# Designing a minibinder against an Rrf2 family regulator

A valine, just after a proline in one of the target's helices, lay at the heart of this site, with asparagines and arginines around it. The target was an Rrf2 family transcriptional regulator from Bacilli, and the binder was an 87-residue miniprotein. All structures and binding outcomes here were predicted by computer from a modelled interface, not measured.

Target sequence: MPYSTRLATSVHILLAIYHFENKEKVTSTFLANSIQTNPVIVRNLLGKLQKSGLVKVEAGIGGAHLTKQPEDLTLWDIFLAVEDPHKTIFKPHDDTNPNCEVGRVVHSVLDPHLNDIHNQFLQSLKAINLASLITDMDNKIAQN

Starting binder: MYIEIGEDSKYAKMAFKLLKAYLKKVGLTLEDVEELRAWINLDDGSKSISFYSKKDKDTVFLFWKNNKLYLFDDDKNKFVYIGRVPQ

A model of the two together, with the target as the first chain:
């Protein structure tokens, strides 16, 4: 099963918090309108990001703030905050016939390779930090 | 466009109706509710509610559209139908 939109939506949240810090009160309502998604989905993600120590949300109708420097905040950190680490890109097929020579061994043959590919995918997230995304965003805004 | 529903909003009565419908369904009362917030999407009239449940020690997220009430299921990352609440 593919991962959800949680990673991308969370990155949008973090970019907006950074960009509008000191310009606007960045509330869940503000973010919901920027992203064009339900405010309760935004509140759910902000809760996860706060529990993981990536943002601080002020009480009441207060705004959100980053708690880490953008260069110290990778897509890996965001992924761990908002996605289930037990989900995988590839779902192995169910029970196989142990009385068939292939069925008896197929999982032991294939699963390690699928796990390695999955882990390499996750490690690639460490190579991209919020600071580089902010730089790209600032350049794109300036062009428009 | 989402706007937050305040206590004096013309939308507040429906927001409370939705909250009370959920509370009755799960056996909670207003005494169990903290940090209640609600929104309307002006484009389609749908409404959303969040509150902290003292009894469950967790935040509840509700969505209402076309007379149908939904609960956000975090594990499935989607809204799940839980009943009808007419306008």

The starting binder faced the target with its β-strands. Its Y2, W39, F61 and F79 covered the target's P39, V40 and I41, while its D74 formed salt bridges with target R6 and K48. Each variant was made from the best design up to that point, called the parent, and every replacement was in the binder.

## The aromatic face over target P39 and V40

Y2W was predicted to strengthen binding and became the parent. Like the tyrosine, the tryptophan rested against target N38 and P39 and made a backbone hydrogen bond to N33. It hydrogen-bonded to the backbone of target T37 instead of N38, and binder S48 came to lie against target V40. The indole may have placed its hydrogen-bond donor more suitably for this target loop.

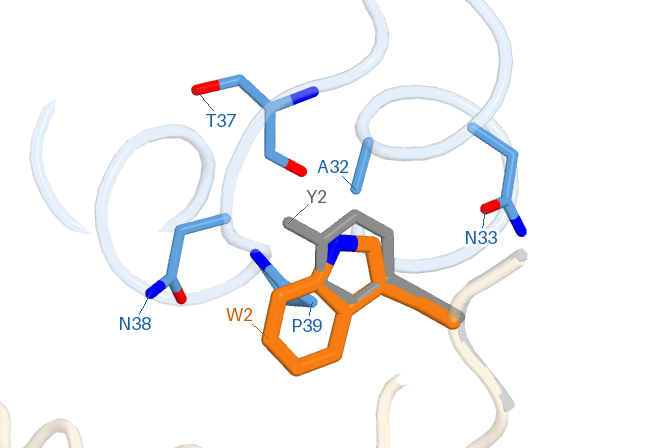
Y2W beside target N33, T37, N38 and P39, with the old side chain in gray, the new one in orange and target residues in blue. Dashes in these pictures mark polar contacts in a single prediction; the description keeps to bonds found in a majority of the models.

With S50A, F63W and F72L together, the modelled interface improved, and all three were carried forward. Binder position 50 gave up a hydrogen bond to target R43, position 63 still only grazed N38, and position 72 kept N44 but left I41. Elsewhere, binder N77 gained contact with target S4, and binder F79 with target N38. The sheet may have settled more comfortably, but no single replacement could be credited.

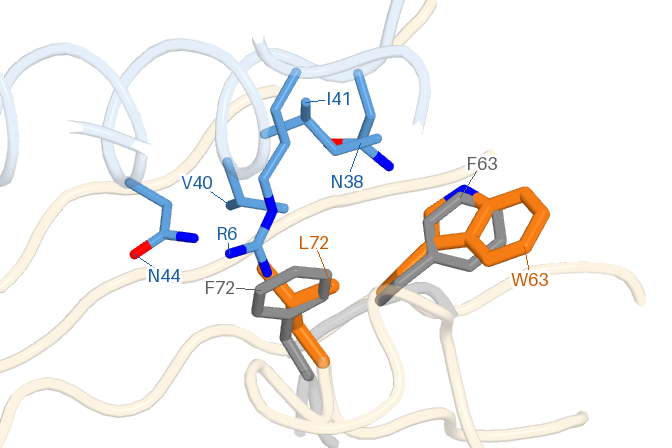
F72L and F63W, shown with target N38, V40, I41 and N44.

W39M was predicted to bind far worse and was dropped. The tryptophan had spread across target T29, P39, V40 and R43 and hydrogen-bonded to T29, whereas methionine reached only P39. A new hydrogen bond from binder E4 to target T29 appeared, and one from binder N77 to target R6 was lost. A narrow, flexible side chain apparently could not stand in for the broad ring and its NH donor.

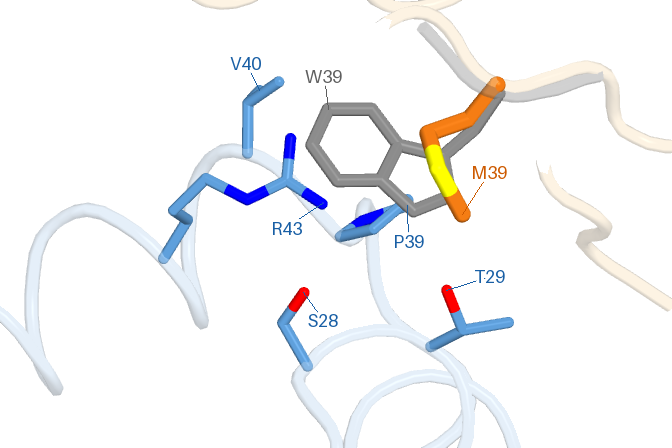
W39M opposite target T29, P39, V40 and R43.

After E4L, F61H and F79L, predicted binding was much weaker, so the parent stayed. Binder H61 hydrogen-bonded to target N44 but no longer lay against R43, and binder L79 kept target N38 while losing V40 and I41. The binder shifted, its position 4 now brushing target G60 and I61 rather than T29, and its W2 lost its hydrogen bonds. Reduced cover of the hydrophobic patch was a plausible cause, although the replacements were not separated.

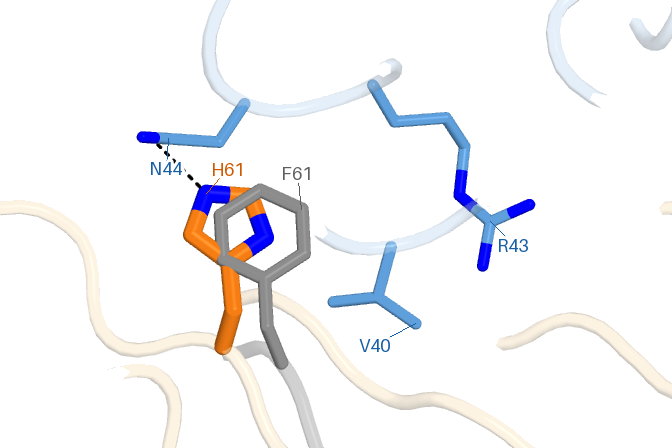
F61H among target V40, R43 and N44.

## The flanks at target R6 and R43

The combination of F61Y, L62Y and N77I was predicted to weaken binding and was not kept. Contacts at binder positions 61 and 62 were unchanged. The isoleucine leaned on target R6 and I41 but could not reproduce the asparagine's hydrogen bonds to S4 and R6. Binder D74 also lost its salt bridge to target R6, though binder D75 gained a backbone hydrogen bond there. This pointed tentatively to disturbed polar contacts around the arginine.

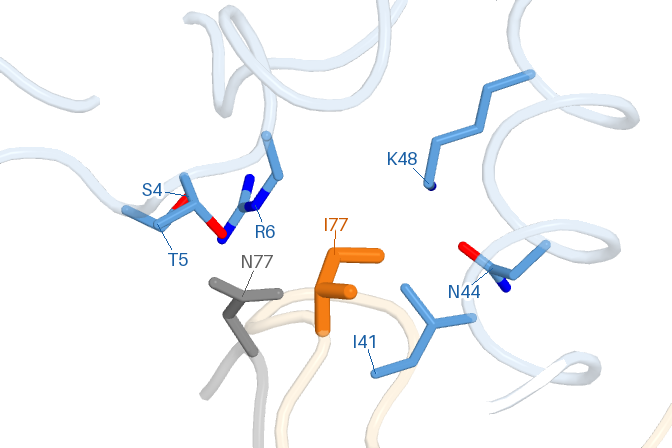
N77I near target S4, R6 and I41.

R37P made the modelled interface deteriorate sharply and was discarded. Despite their shared positive charge, the binder's arginine had rested against target R43, and it had hydrogen-bonded to the backbone of target G60. Proline made no lasting contact, and binder W39 lost touch with target R43. Because proline lacks a backbone NH, it may also have distorted the strand carrying W39.

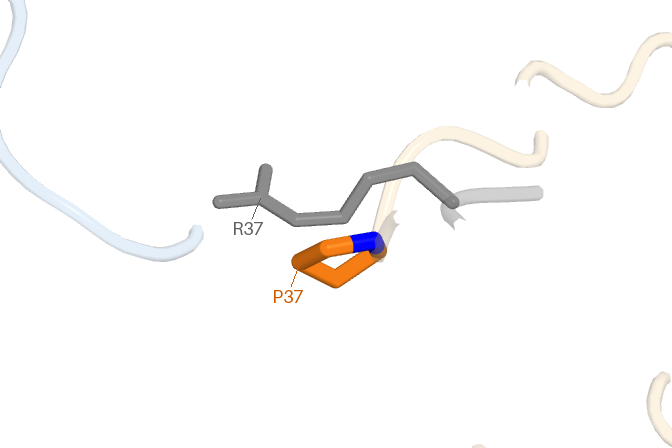
R37P, with the old binder laid onto the new pose and no target residue near enough to draw.

A variant carrying W39S, F61V and W63L was predicted to bind much worse and went no further. It could not be placed on the target with confidence, so its contacts were unknown. In the parent, binder W39 and F61 had both covered target V40 and R43, and shrinking them together probably removed much of the central packing.

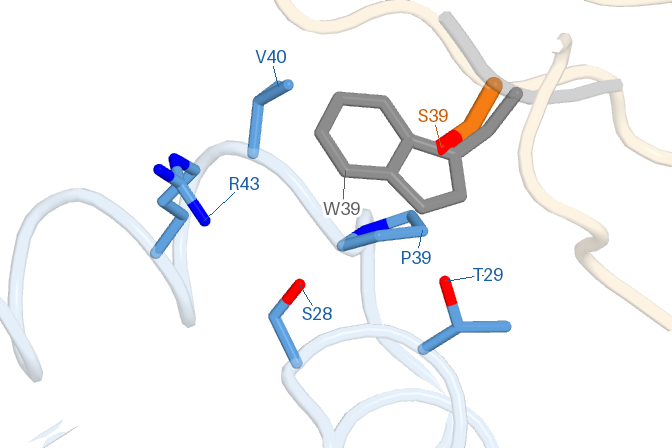
W39S, shown with target T29, P39, V40 and R43.

With M1N, I49V and N77Y, predicted binding was weaker, and the parent was retained. Binder positions 1 and 49 remained marginal to the interface. The tyrosine touched target S4, R6, I41 and L45, but the asparagine's hydrogen bonds disappeared, as did the salt bridge from binder D74 to target R6. As in the N77I variant, added nonpolar contact seemed a poor trade for polar partners.

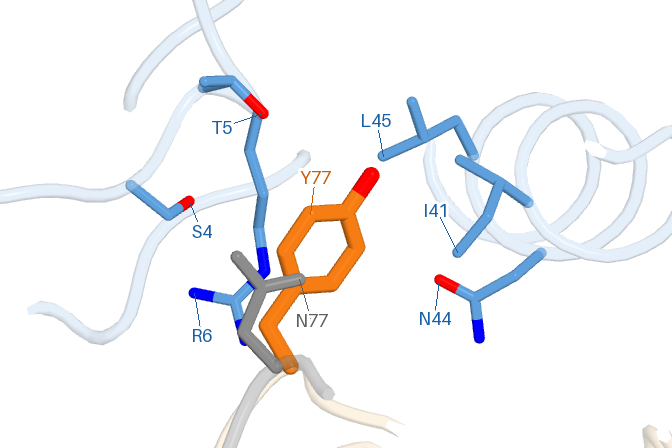
N77Y alongside target S4, R6, I41 and L45.

K13R, R37D and N77D were together predicted to strengthen binding, and this variant became the parent. Binder D37 replaced a like-charge pairing with a salt bridge to target R43. Binder D77 kept the hydrogen bond to target S4 and formed a salt bridge with R6, while binder E4 gained a hydrogen bond to target T29. Position 13, in a binder helix, had no stable contact before or after. Matching the target's arginines with carboxylates was the likely benefit, though each aspartate's share was unknown.

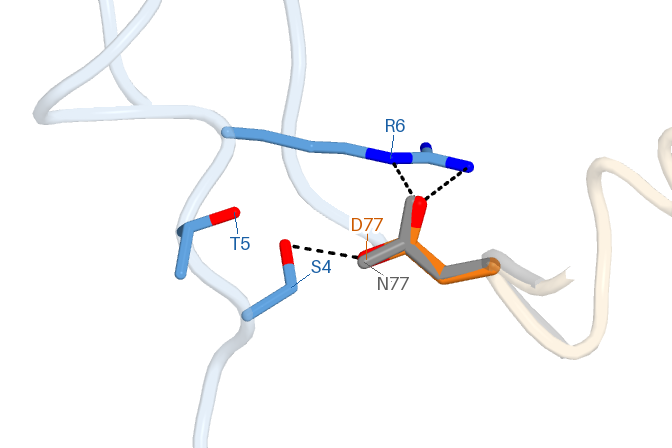
N77D next to target S4, T5 and R6.

## The periphery

E35Q left predicted binding about the same and was not adopted. The glutamate, in a binder loop, had only skimmed target R43, and the glutamine made no persistent contact. That charge was probably too loosely engaged to matter.

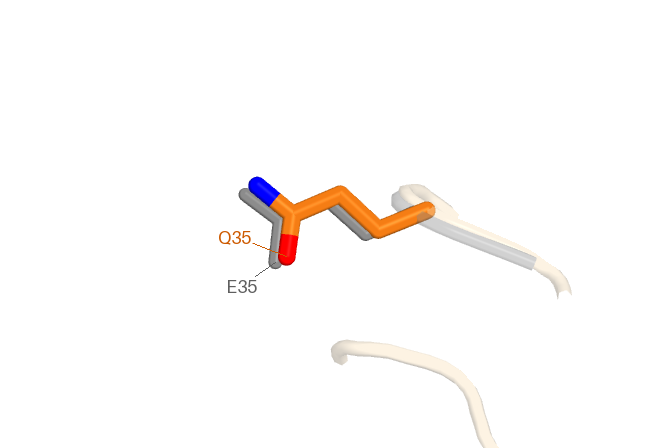
E35Q, with no target residue close enough to show.

The K68N variant was predicted to bind about as well as the parent, which stayed in place. Neither side chain at this strand position engaged the target steadily. Binder D77 lost its packing against target S4, without evident cost.

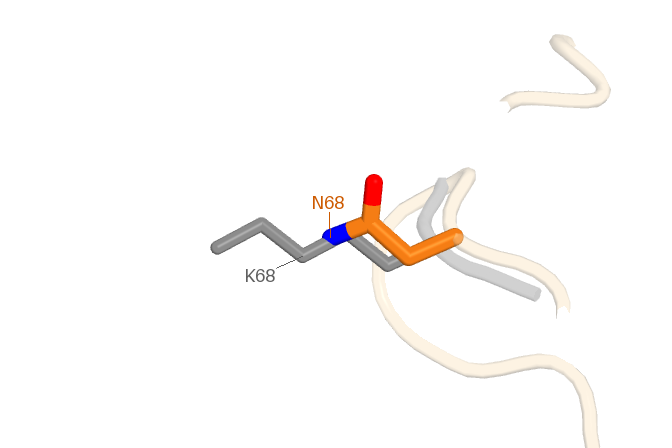
K68N, with no target residue within drawing range.

## The sheet around target N38, V40 and I41

I49T, L62V and F79P were predicted to weaken binding greatly and were set aside. Binder positions 49 and 62 still only brushed target V40. The phenylalanine had covered target N38, V40 and I41, and proline held none of them. Binder D77 lost its hydrogen bond to target S4 and its packing against R6, while gaining a salt bridge to target K87. Both the missing ring and a proline within a strand could have contributed.

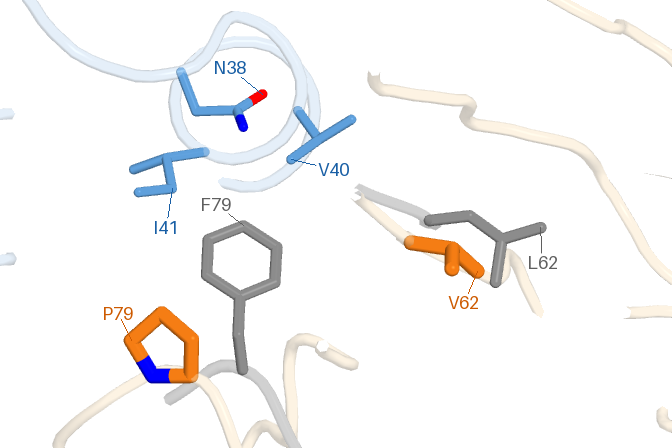
F79P and L62V facing target N38, V40 and I41.

Under F61L, W63S and F79T, the modelled interface deteriorated, and the parent was kept. Binder L61 held target V40 and N44 but not R43, binder T79 had no stable contact, and position 63 stayed at the fringe of target N38. Binder L72 also parted from target N44, and binder D77 from target S4. Smaller side chains seemed unable to fill the space that the phenylalanines had occupied.

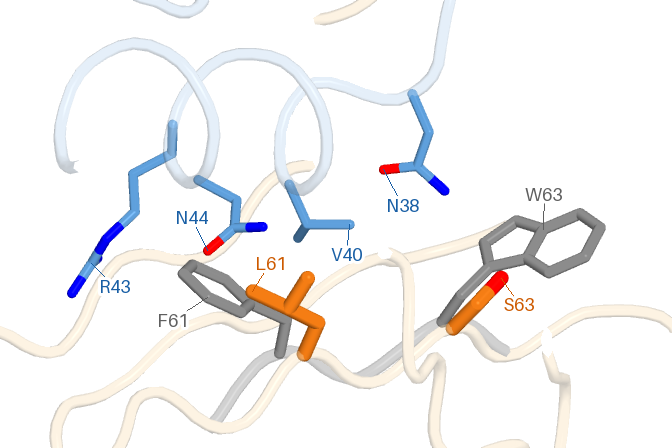
F61L and W63S with target N38, V40, R43 and N44.

The variant with I3V, S48T and D77V was predicted to bind far worse and was not taken forward. Binder position 48 traded its hydrogen bond to target N38 for packing against N38 and V40, and position 3 remained marginal. Binder V77 still touched target R6, but without the salt bridge or the hydrogen bond to S4. These polar losses probably outweighed a new salt bridge from binder E35 to target R43.

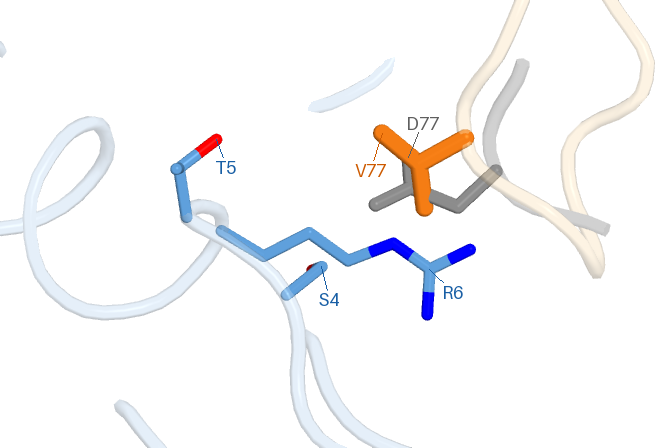
D77V beside target S4, T5 and R6.

## Across the face from target T29 to N44

For W2F, A50I and F61Q, predicted binding was far weaker, and the parent stood. No reliable bound arrangement emerged, so only the parent's contacts offered clues. Phenylalanine lacks the donor that binder W2 presumably offered to the backbone of target T37, glutamine removed a ring from target V40, and isoleucine may have crowded the same area.

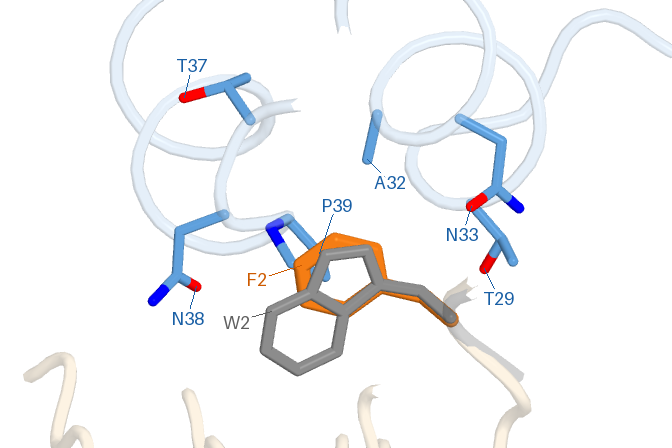
W2F near target N33, T37, N38 and P39, with the variant laid onto the earlier design's pose.

F61Y alone made little difference to predicted binding and was not retained. Tyrosine lay against target V40, R43 and N44 just as phenylalanine had, suggesting that the ring mattered and the hydroxyl was tolerated. This also made F61Y a less likely cause of the earlier decline with L62Y and N77I, although the parent had since changed.

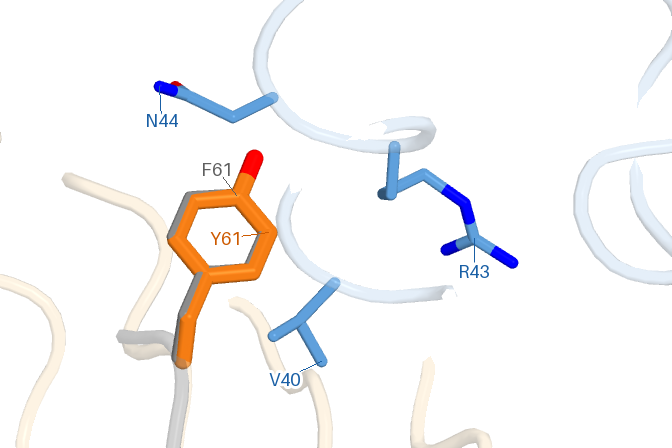
F61Y against target V40, R43 and N44.

With W2T, W39A and D77I, the modelled interface deteriorated severely, and the variant was dropped. Its position on the target was too uncertain for contacts to be read. In the parent, the tryptophans had both covered target P39, and the aspartate had paired with target R6. Removing contacts at both ends of the site probably left too little to orient the binder.

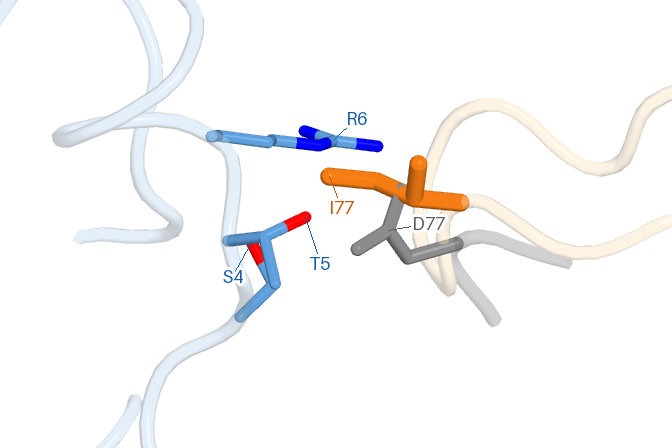
D77I by target S4, T5 and R6, with the variant laid onto the earlier design's pose.

I3R was predicted neither to strengthen nor to weaken binding appreciably, and the parent remained. Both side chains made only glancing contact with target T29. Neighbouring side chains in a strand point to opposite faces, so this one may have been directed away from the surface used by binder W2 and E4.

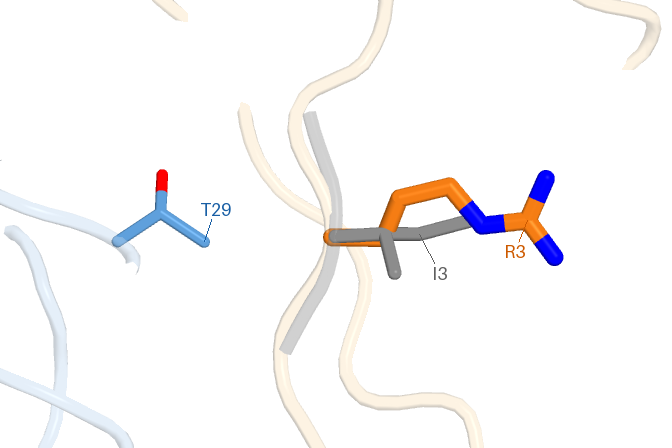
I3R, shown with target T29.

## The interface as a whole

The best design carried Y2W, K13R, R37D, S50A, F63W, F72L and N77D. It was predicted to bind far better than the starting binder, and its interface was modelled with confidence.

Final binder: MWIEIGEDSKYARMAFKLLKAYLKKVGLTLEDVEELDAWINLDDGSKSIAFYSKKDKDTVFLWWKNNKLYLLDDDKDKFVYIGRVPQ

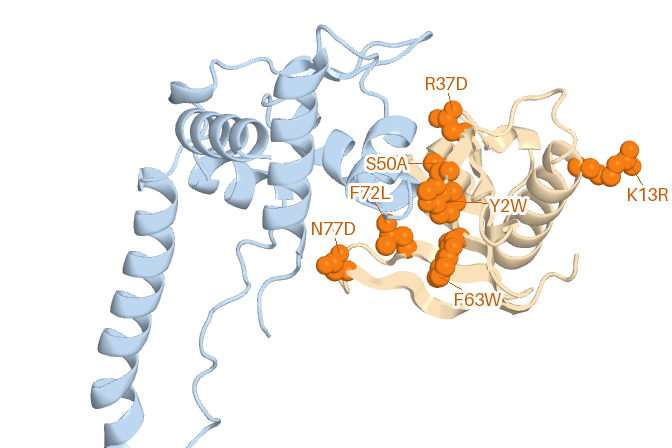
The final complex, with the target in pale blue, the binder in pale orange and side chains that differ from the start as orange spheres.

The predictions favored an aromatic centre over target P39, V40 and I41. On the binder, that meant tryptophans at 2 and 39 for both packing and hydrogen bonding, phenylalanine or tyrosine at 61, and phenylalanine at 79. Around that centre they favored acidic and polar partners: binder D37 for target R43, binder D74 for target R6 and K48, binder D77 for target S4 and R6, and binder S48 and E4 for target N38 and T29, respectively. Support was most direct for the tryptophans, each tested by a single replacement, while most other preferences were inferred from combined variants or contacts alone.

The predictions disfavored shrinking the central aromatics, putting proline into the contacting strands, and variants with a hydrophobic residue at binder position 77. The peripheral replacements I3R, E35Q and K68N offered no predicted gain.